The starting design is a nanobody modelled against bacterial single-stranded DNA-binding protein.

Target: MVNSVILVGRAGRDPEMRYFESGRVKTTFSLAVNRPTKEKETDWFDIEIWGRQAEIAGEYVRKGSLIGVEGRLDFNRWTDDGGNKNVKPIVHAQNLRLLGSKRDNAGESFDSDFR

Starting design: DVQLVESGGGLVQAGGSLRLSCAASGFYVRRVGIYWGRQAPGKGREWVSGIAGPRDSTAYASSVKGRFTISRDNAKNTLYLQMNNLKPEDTALYYCARGGIDLDTQEFFEYWGQGTQVTVSS

In silico complex, binder last:
Amino acid sequence: MVNSVILVGRAGRDPEMRYFESGRVKTTFSLAVNRPTKEKETDWFDIEIWGRQAEIAGEYVRKGSLIGVEGRLDFNRWTDDGGNKNVKPIVHAQNLRLLGSKRDNAGESFDSDFR
Amino acid sequence: DVQLVESGGGLVQAGGSLRLSCAASGFYVRRVGIYWGRQAPGKGREWVSGIAGPRDSTAYASSVKGRFTISRDNAKNTLYLQMNNLKPEDTALYYCARGGIDLDTQEFFEYWGQGTQVTVSS
Repeated sequence: MVNSVILVGRAGRDPEMRYFESGRVKTTFSLAVNRPTKEKETDWFDIEIWGRQAEIAGEYVRKGSLIGVEGRLDFNRWTDDGGNKNVKPIVHAQNLRLLGSKRDNAGESFDSDFR
Repeated sequence: DVQLVESGGGLVQAGGSLRLSCAASGFYVRRVGIYWGRQAPGKGREWVSGIAGPRDSTAYASSVKGRFTISRDNAKNTLYLQMNNLKPEDTALYYCARGGIDLDTQEFFEYWGQGTQVTVSS
């Protein structure tokens, strides 16, 4: 069976990176993908990435970054207090691609002297 | 030029305390996930504690939780590890590290410092 998602878009905000007790690391962000319609609507995807690439995402992905994501589609499911069943799609990224120029993807320039 | 320079190690009796520092240059510590690791003689590297994000999200290995505290001073561009109630098994070379990527090849690697030795006598 196959579960594969490939997305190219721009990050909607700066990513959130978290370490966990085992030394595992997760980074999450939203990805805006424009529809190929005349109205130019935008689809938003929630991206979750783990491991060494999560560190890279935390360092290099910023609001407006052009990025590619390859991974699988998963669904968070829960029942709320009113008994309603809810489903939220999450893209579990397996590969992250920094698609901007080197200048666009360079980190913040460091030129301060120490005090 | 990313550089990480650890200091504050030394010889200490069991039950004692030390504070390690990691002075960073070539990047801002506030902008990255950064962590402490350690390596005991003849052992592999062990992740100890990390800090990330603008809200200073922290995590610890189970072996040090409750005894060690990670923090960073963004104005001094420095990462710290406060180590309390030290035990002989904490004896190791302690280093700070962060991830990096080659923007041309997109290959992952890590930056790390040379480390600072912590020795805990019984």

Every structure and every effect on binding here is computed, not measured. Numbering runs sequentially along each chain and follows no antibody scheme.

The binder's CDR3 loop lies along the target helix spanning Arg52 to Tyr60 and reaches target Leu98 and Lys102. CDR2 and framework Trp47 cover the target strand around Tyr19, while CDR1 meets target Glu59, Glu108 and Phe110. Mutations are always in the binder. Each mutant is built from and compared with the template, the best design so far.

## Mutant 1

Ala59Phe enlarges a residue resting on target Tyr19 and Phe20, and Phe108Tyr adds a hydroxyl to a ring lying against target Arg52 and Ile56. Predicted affinity falls sharply. No reliable binding mode emerges, and crowding at either site could be responsible.

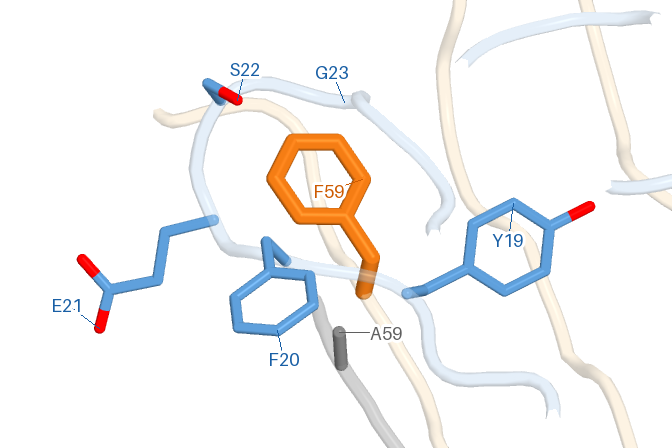
Ala59Phe near target Tyr19, Phe20 and Glu21, with the old side chain gray, the new one orange and target residues blue. Dashes in these pictures mark polar contacts in a single prediction; the text follows the consensus of the predictions, so the two can differ.

## Mutant 2

Ile34Met alters a residue that grazes target Tyr19, while Phe108Asp replaces the ring on target Arg52 and Ile56. The pair is predicted to be very harmful. The binder's placement becomes uncertain, perhaps because a carboxylate is a poor partner for nonpolar Ile56.

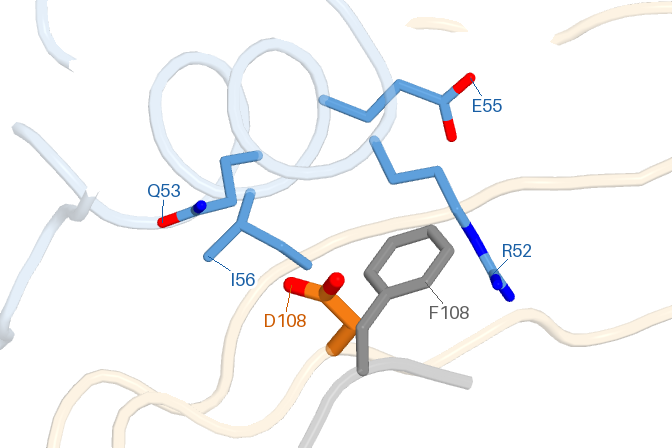
Phe108Asp, laid onto the template's pose, near target Arg52, Glu55 and Ile56.

## Mutant 3

Gly50Trp and Ala59Leu enlarge two CDR2 residues, the first skimming target Tyr19 and the second touching Tyr19 and Phe20. Together they are predicted to impair binding severely. The model finds no convincing complex, which may mean there is little room against this strand.

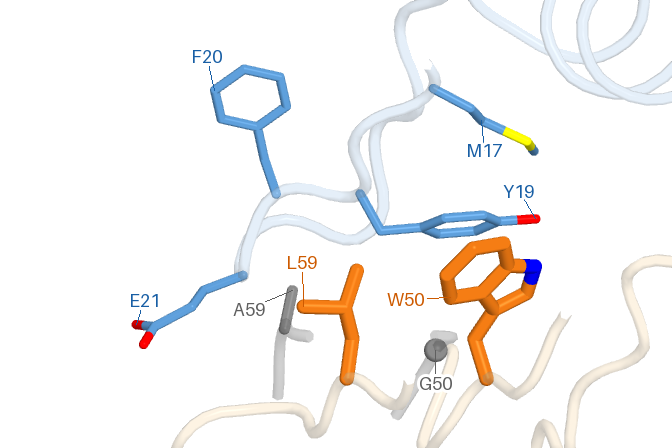
Ala59Leu and Gly50Trp beside target Met17, Tyr19 and Phe20.

## Mutant 4

Ser57Gly removes a side chain that leans on target Arg18. Predicted affinity holds steady, and the template stays. Gly57 makes no lasting contact, so the serine seems to contribute little.

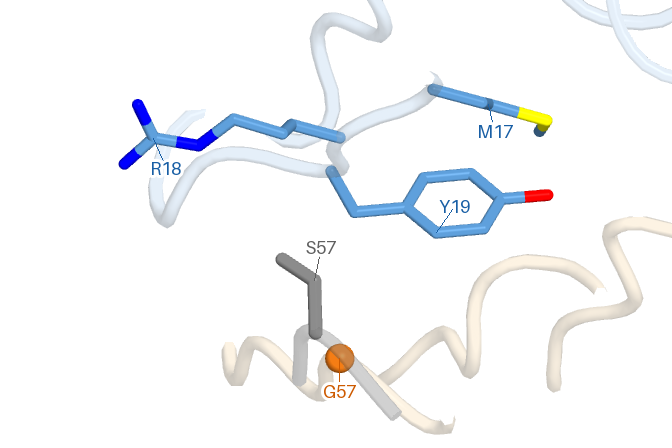
Ser57Gly near target Met17, Arg18 and Tyr19.

## Mutant 5

Val32Tyr enlarges a contact with target Glu59, and Tyr35Phe takes the hydroxyl off a ring touching target Tyr19. The pair is predicted to be harmless, but is not kept. Tyr32 hydrogen-bonds to target Arg62 and the Glu59 backbone, while Phe35 still meets Tyr19. The new bonds may only repay the cost of displacing water.

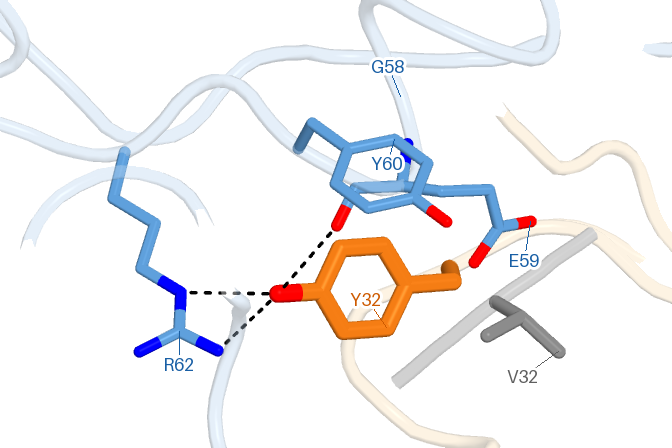
Val32Tyr among target Gly58, Glu59 and Arg62.

## Mutant 6

Gly50Phe adds a ring where glycine brushes target Tyr19, and Phe108Ile puts a branched chain in place of the ring on target Arg52 and Ile56. Predicted affinity falls steeply. With no dependable pose, the cause is unclear, though bulk at binder position 50 echoes mutant 3.

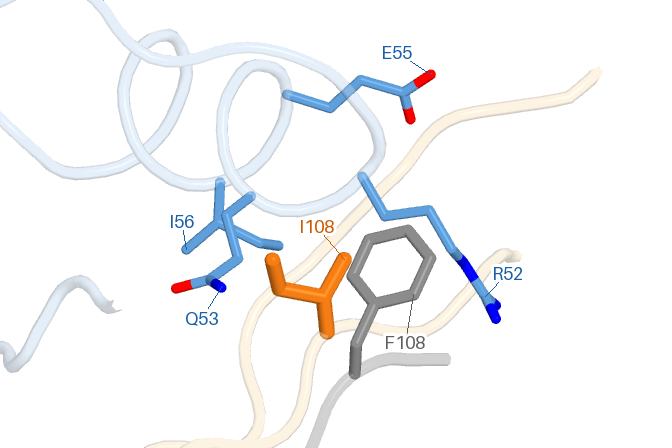
Phe108Ile, laid onto the template's pose, near target Arg52, Gln53 and Ile56.

## Mutant 7

Tyr35Asn shrinks a residue touching target Tyr19, while Gly99Tyr adds a ring where the backbone hydrogen-bonds to target Glu55. Predicted binding is about unchanged, and neither is adopted. Asn35 hydrogen-bonds to target Tyr19 and Glu55, and Tyr99 keeps the backbone bond while lying against target Arg52 and Glu55. Losing one ring may offset, or make room for, the other.

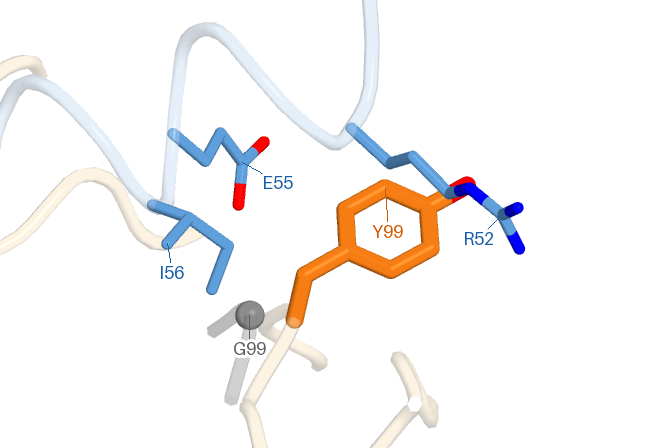
Gly99Tyr beside target Arg52, Glu55 and Ile56.

## Mutant 8

Ile101Leu reshapes the side chain on target Ile56, Tyr60 and Leu98, and Phe108Asp puts a charge where the ring meets target Arg52 and Ile56. The combination is predicted to be harmful. Its contacts cannot be trusted, but a second loss involving Asp108 suggests that this site prefers a nonpolar residue.

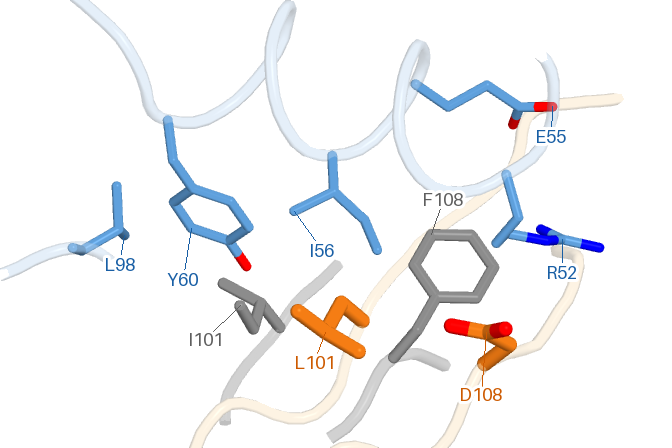
Ile101Leu and Phe108Asp with target Arg52, Ile56, Tyr60 and Leu98.

## Mutant 9

Gly26Phe places a ring at a CDR1 position just within reach of target Phe110. It is predicted to be harmless, and the template is unchanged. Phe26 also only grazes Phe110, so the position is probably too peripheral to matter.

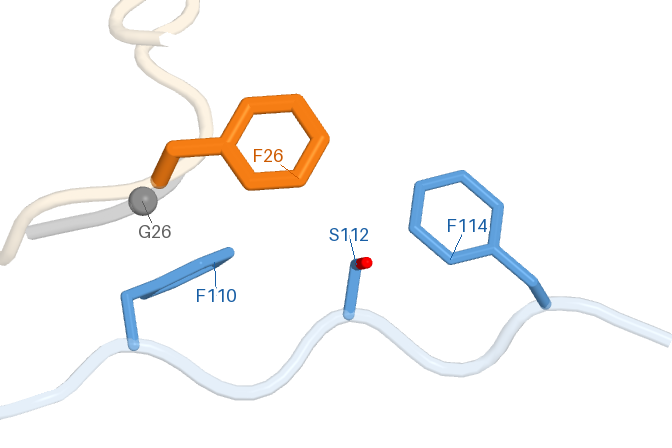
Gly26Phe near target Phe110, Ser112 and Phe114.

## Mutant 10

Arg55Gly removes a side chain salt-bridged to target Glu16, and Phe108Ile replaces the ring on target Arg52 and Ile56. Predicted affinity rises, and this mutant becomes the template.

Gly55 has no stable partner, while Ile108 keeps both contacts and adds target Gln53. The branched chain may fit the helix better, although neither mutation is tested alone. Its acceptance here points to Gly50Phe as the likelier problem in mutant 6.

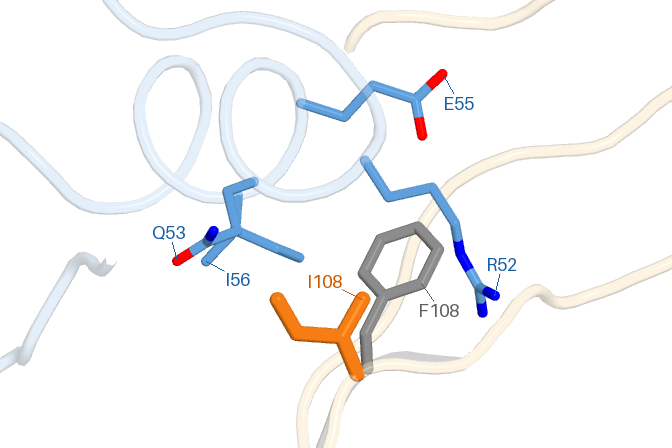
Phe108Ile beside target Arg52, Gln53 and Ile56.

## Mutant 11

Gly99Tyr changes the residue whose backbone bonds to target Glu55, and Ile101Pro the one covering target Ile56 and Tyr60. They are predicted to impair binding greatly. No credible pose remains. Proline may distort CDR3, or Tyr99 may lack room while binder Tyr35 is present.

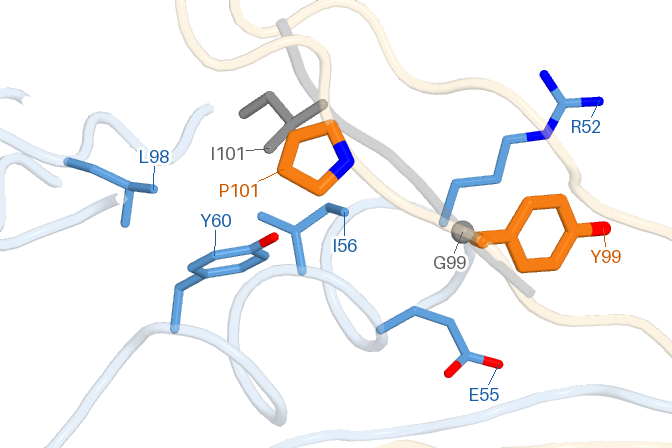
Gly99Tyr and Ile101Pro with target Glu55, Ile56 and Tyr60.

## Mutant 12

Gly99Thr adds a small polar side chain at the backbone contact with target Glu55. Predicted affinity hardly moves, so glycine stays. Thr99 hydrogen-bonds to Glu55 and touches target Ile56, while binder Glu110 loses its contact with target Arg52. These shifts may cancel out.

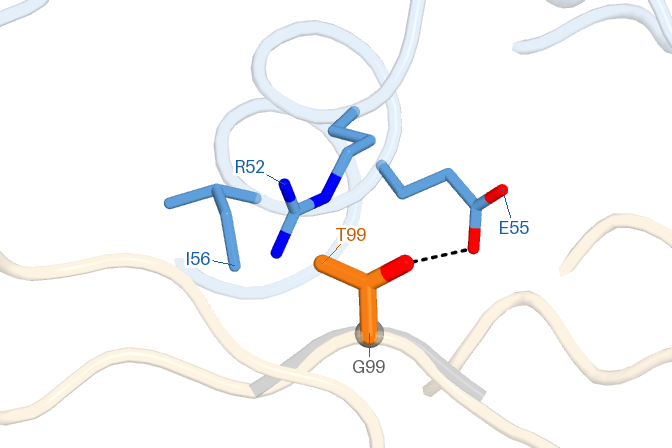
Gly99Thr near target Arg52, Glu55 and Ile56.

## Mutant 13

Pro54Tyr replaces a proline resting on target Pro15 and Gly58, and Arg98Trp replaces the salt-bridge partner of target Glu59. A large fall in predicted affinity follows. The binder cannot be placed reliably, and both the lost charge pair and the added bulk are plausible causes.

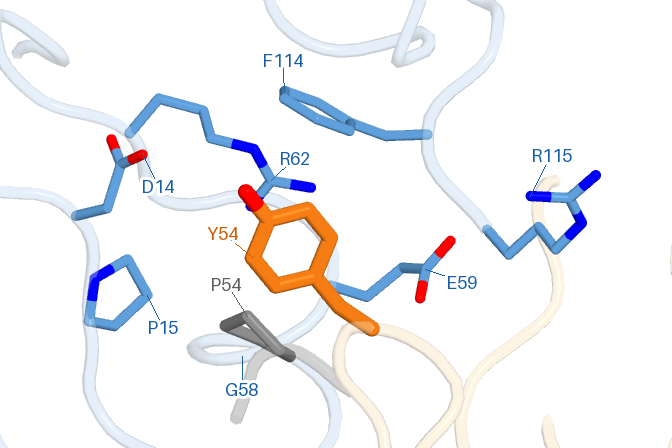
Pro54Tyr among target Pro15, Gly58, Glu59 and Arg62.

## Mutant 14

Val32Ile extends a residue on target Glu59, while Gly100Asp adds an acid where glycine lightly touches target Ile56. The pair is predicted to impair binding. Ile32 keeps its contact, and Asp100 hydrogen-bonds to target Tyr60 but sits close to Glu59. Repulsion between the acids probably outweighs the new bond.

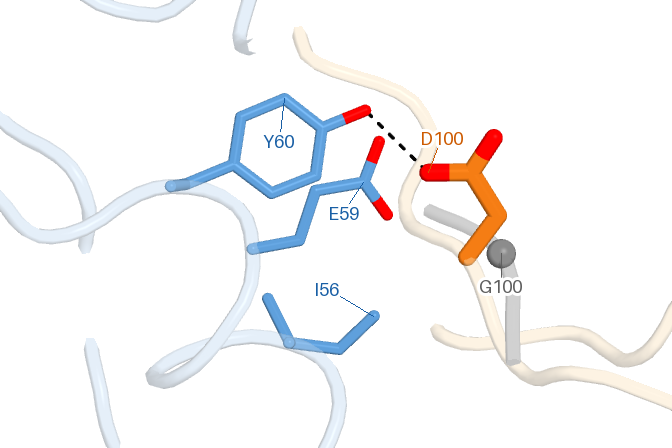
Gly100Asp beside target Ile56, Glu59 and Tyr60.

## Mutant 15

Gly33Leu enlarges a residue that skims target Met17 and Tyr19, and Gly99Tyr enlarges the backbone partner of target Glu55. This mutant is predicted to be highly harmful. Leu33 meets target Met17, Tyr19, Val25 and Glu55, while Tyr99 lies on target Arg52 and Glu55 without the backbone bond. Two large side chains converging on Glu55 may overfill the space.

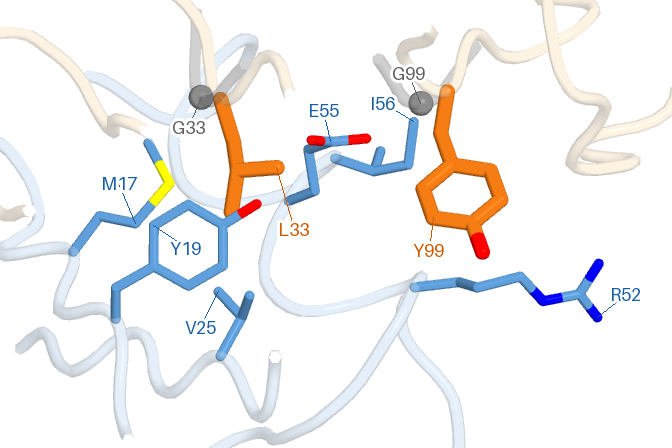
Gly99Tyr and Gly33Leu with target Met17, Tyr19, Val25, Arg52 and Glu55.

## Mutant 16

Gly33Ala adds a methyl group to the same glycine near target Met17 and Tyr19. It is predicted to be helpful and joins the template. Ala33 rests against target Glu55, and target Tyr19 gains a contact from binder Ala52 and a hydrogen bond to its backbone from binder Ser57. The methyl probably fills a small gap, and may also stiffen the loop.

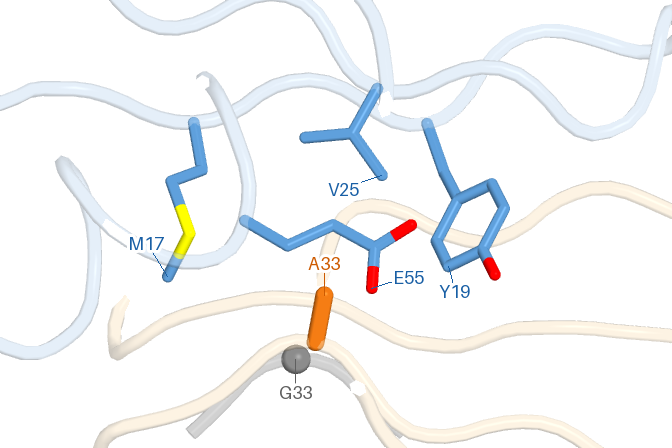
Gly33Ala among target Met17, Tyr19, Val25 and Glu55.

## Mutant 17

Gly50Leu adds bulk at the faint contact with target Tyr19, and Ile101Val shortens the side chain on target Ile56 and Tyr60. Predicted affinity falls far below the template's. The pose is unresolved, as with every enlargement tried at binder position 50, though weaker packing by Val101 could contribute.

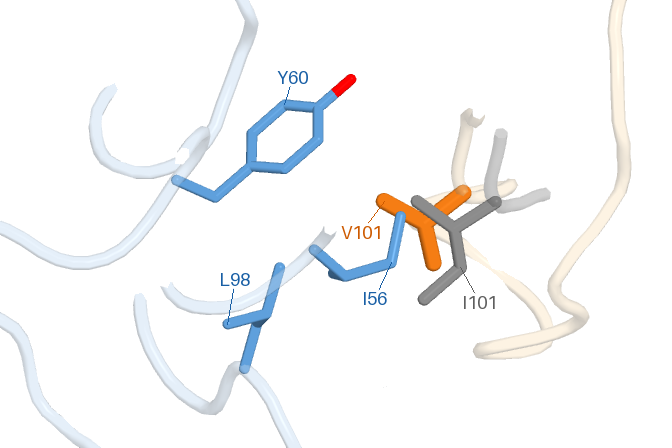
Ile101Val near target Ile56, Tyr60 and Leu98.

## Mutant 18

Asp104Pro replaces the salt-bridge partner of target Lys102. Gln106Met replaces a residue that lies on target Arg97 and Leu98 and hydrogen-bonds to the Leu98 backbone. Together they are predicted to be harmful. Pro104 has no consistent contact, and Met106 only brushes target Leu96. Losing both polar anchors may loosen CDR3, since binder Ile108 also leaves target Gln53 and Ile56.

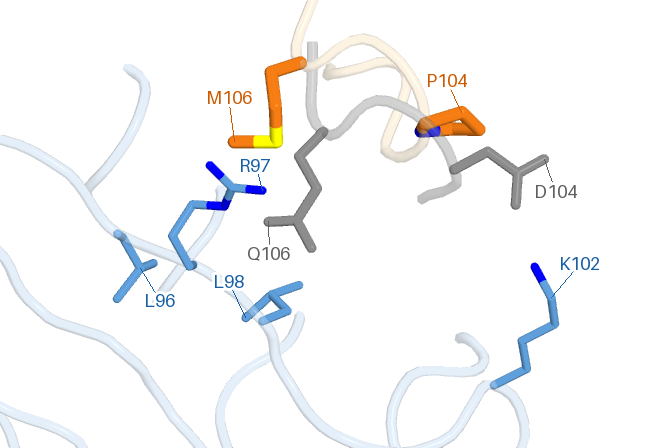
Gln106Met and Asp104Pro with target Leu96, Arg97, Leu98 and Lys102.

## Mutant 19

Arg98Lys changes the base paired with target Glu59, and Gly99Thr changes the backbone partner of target Glu55. The pair is predicted to improve binding, and both are carried forward.

Lys98 keeps the salt bridge, and Thr99 hydrogen-bonds to Glu55 while touching target Ile56. Threonine alone makes no clear difference in mutant 12, so the gain may come from lysine, from the pairing, or from threonine now acting with binder Ala33.

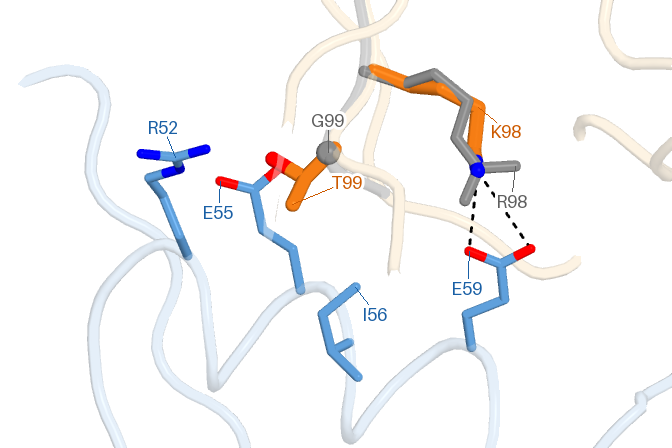
Gly99Thr and Arg98Lys beside target Glu55, Ile56 and Glu59.

## The resulting design

Mutant 19 is the best design overall, with predicted binding far better than the start's. It carries Gly33Ala, Arg55Gly, Arg98Lys, Gly99Thr and Phe108Ile.

Final sequence: DVQLVESGGGLVQAGGSLRLSCAASGFYVRRVAIYWGRQAPGKGREWVSGIAGPGDSTAYASSVKGRFTISRDNAKNTLYLQMNNLKPEDTALYYCAKTGIDLDTQEIFEYWGQGTQVTVSS

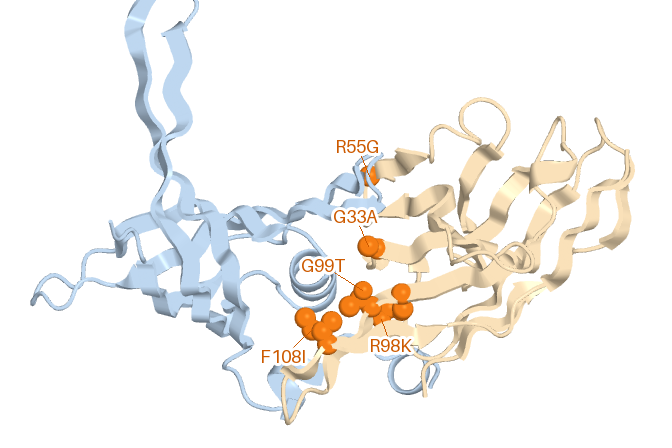
The whole final complex, with the target pale blue, the binder pale orange and side chains that differ from the start as orange spheres.

The predictions favor a CDR3 that matches the mixed chemistry of the target helix from Arg52 to Tyr60. Nonpolar binder residues Ile101, Leu103 and Ile108 cover the patch around target Ile56 and Tyr60. A positive charge at binder position 98 pairs with target Glu59, and a small hydrogen-bonding residue at 99 suits target Glu55. Binder Asp104 and Gln106 appear to anchor the loop at target Lys102 and Leu98, while CDR1 supplies arginines for target Glu108 and a tyrosine for target Phe110.

Around target Tyr19, which binder Trp47 covers, the predictions favor small residues: alanine at binder positions 33 and 59, and glycine at 50. They disfavor bulk at those sites, acids at 100 or 108, proline at 101 and loss of CDR3's polar anchors, although each of these warnings rests on paired mutations. Extra contacts alone do not reliably raise predicted affinity, and a side chain's size and charge seem to matter more.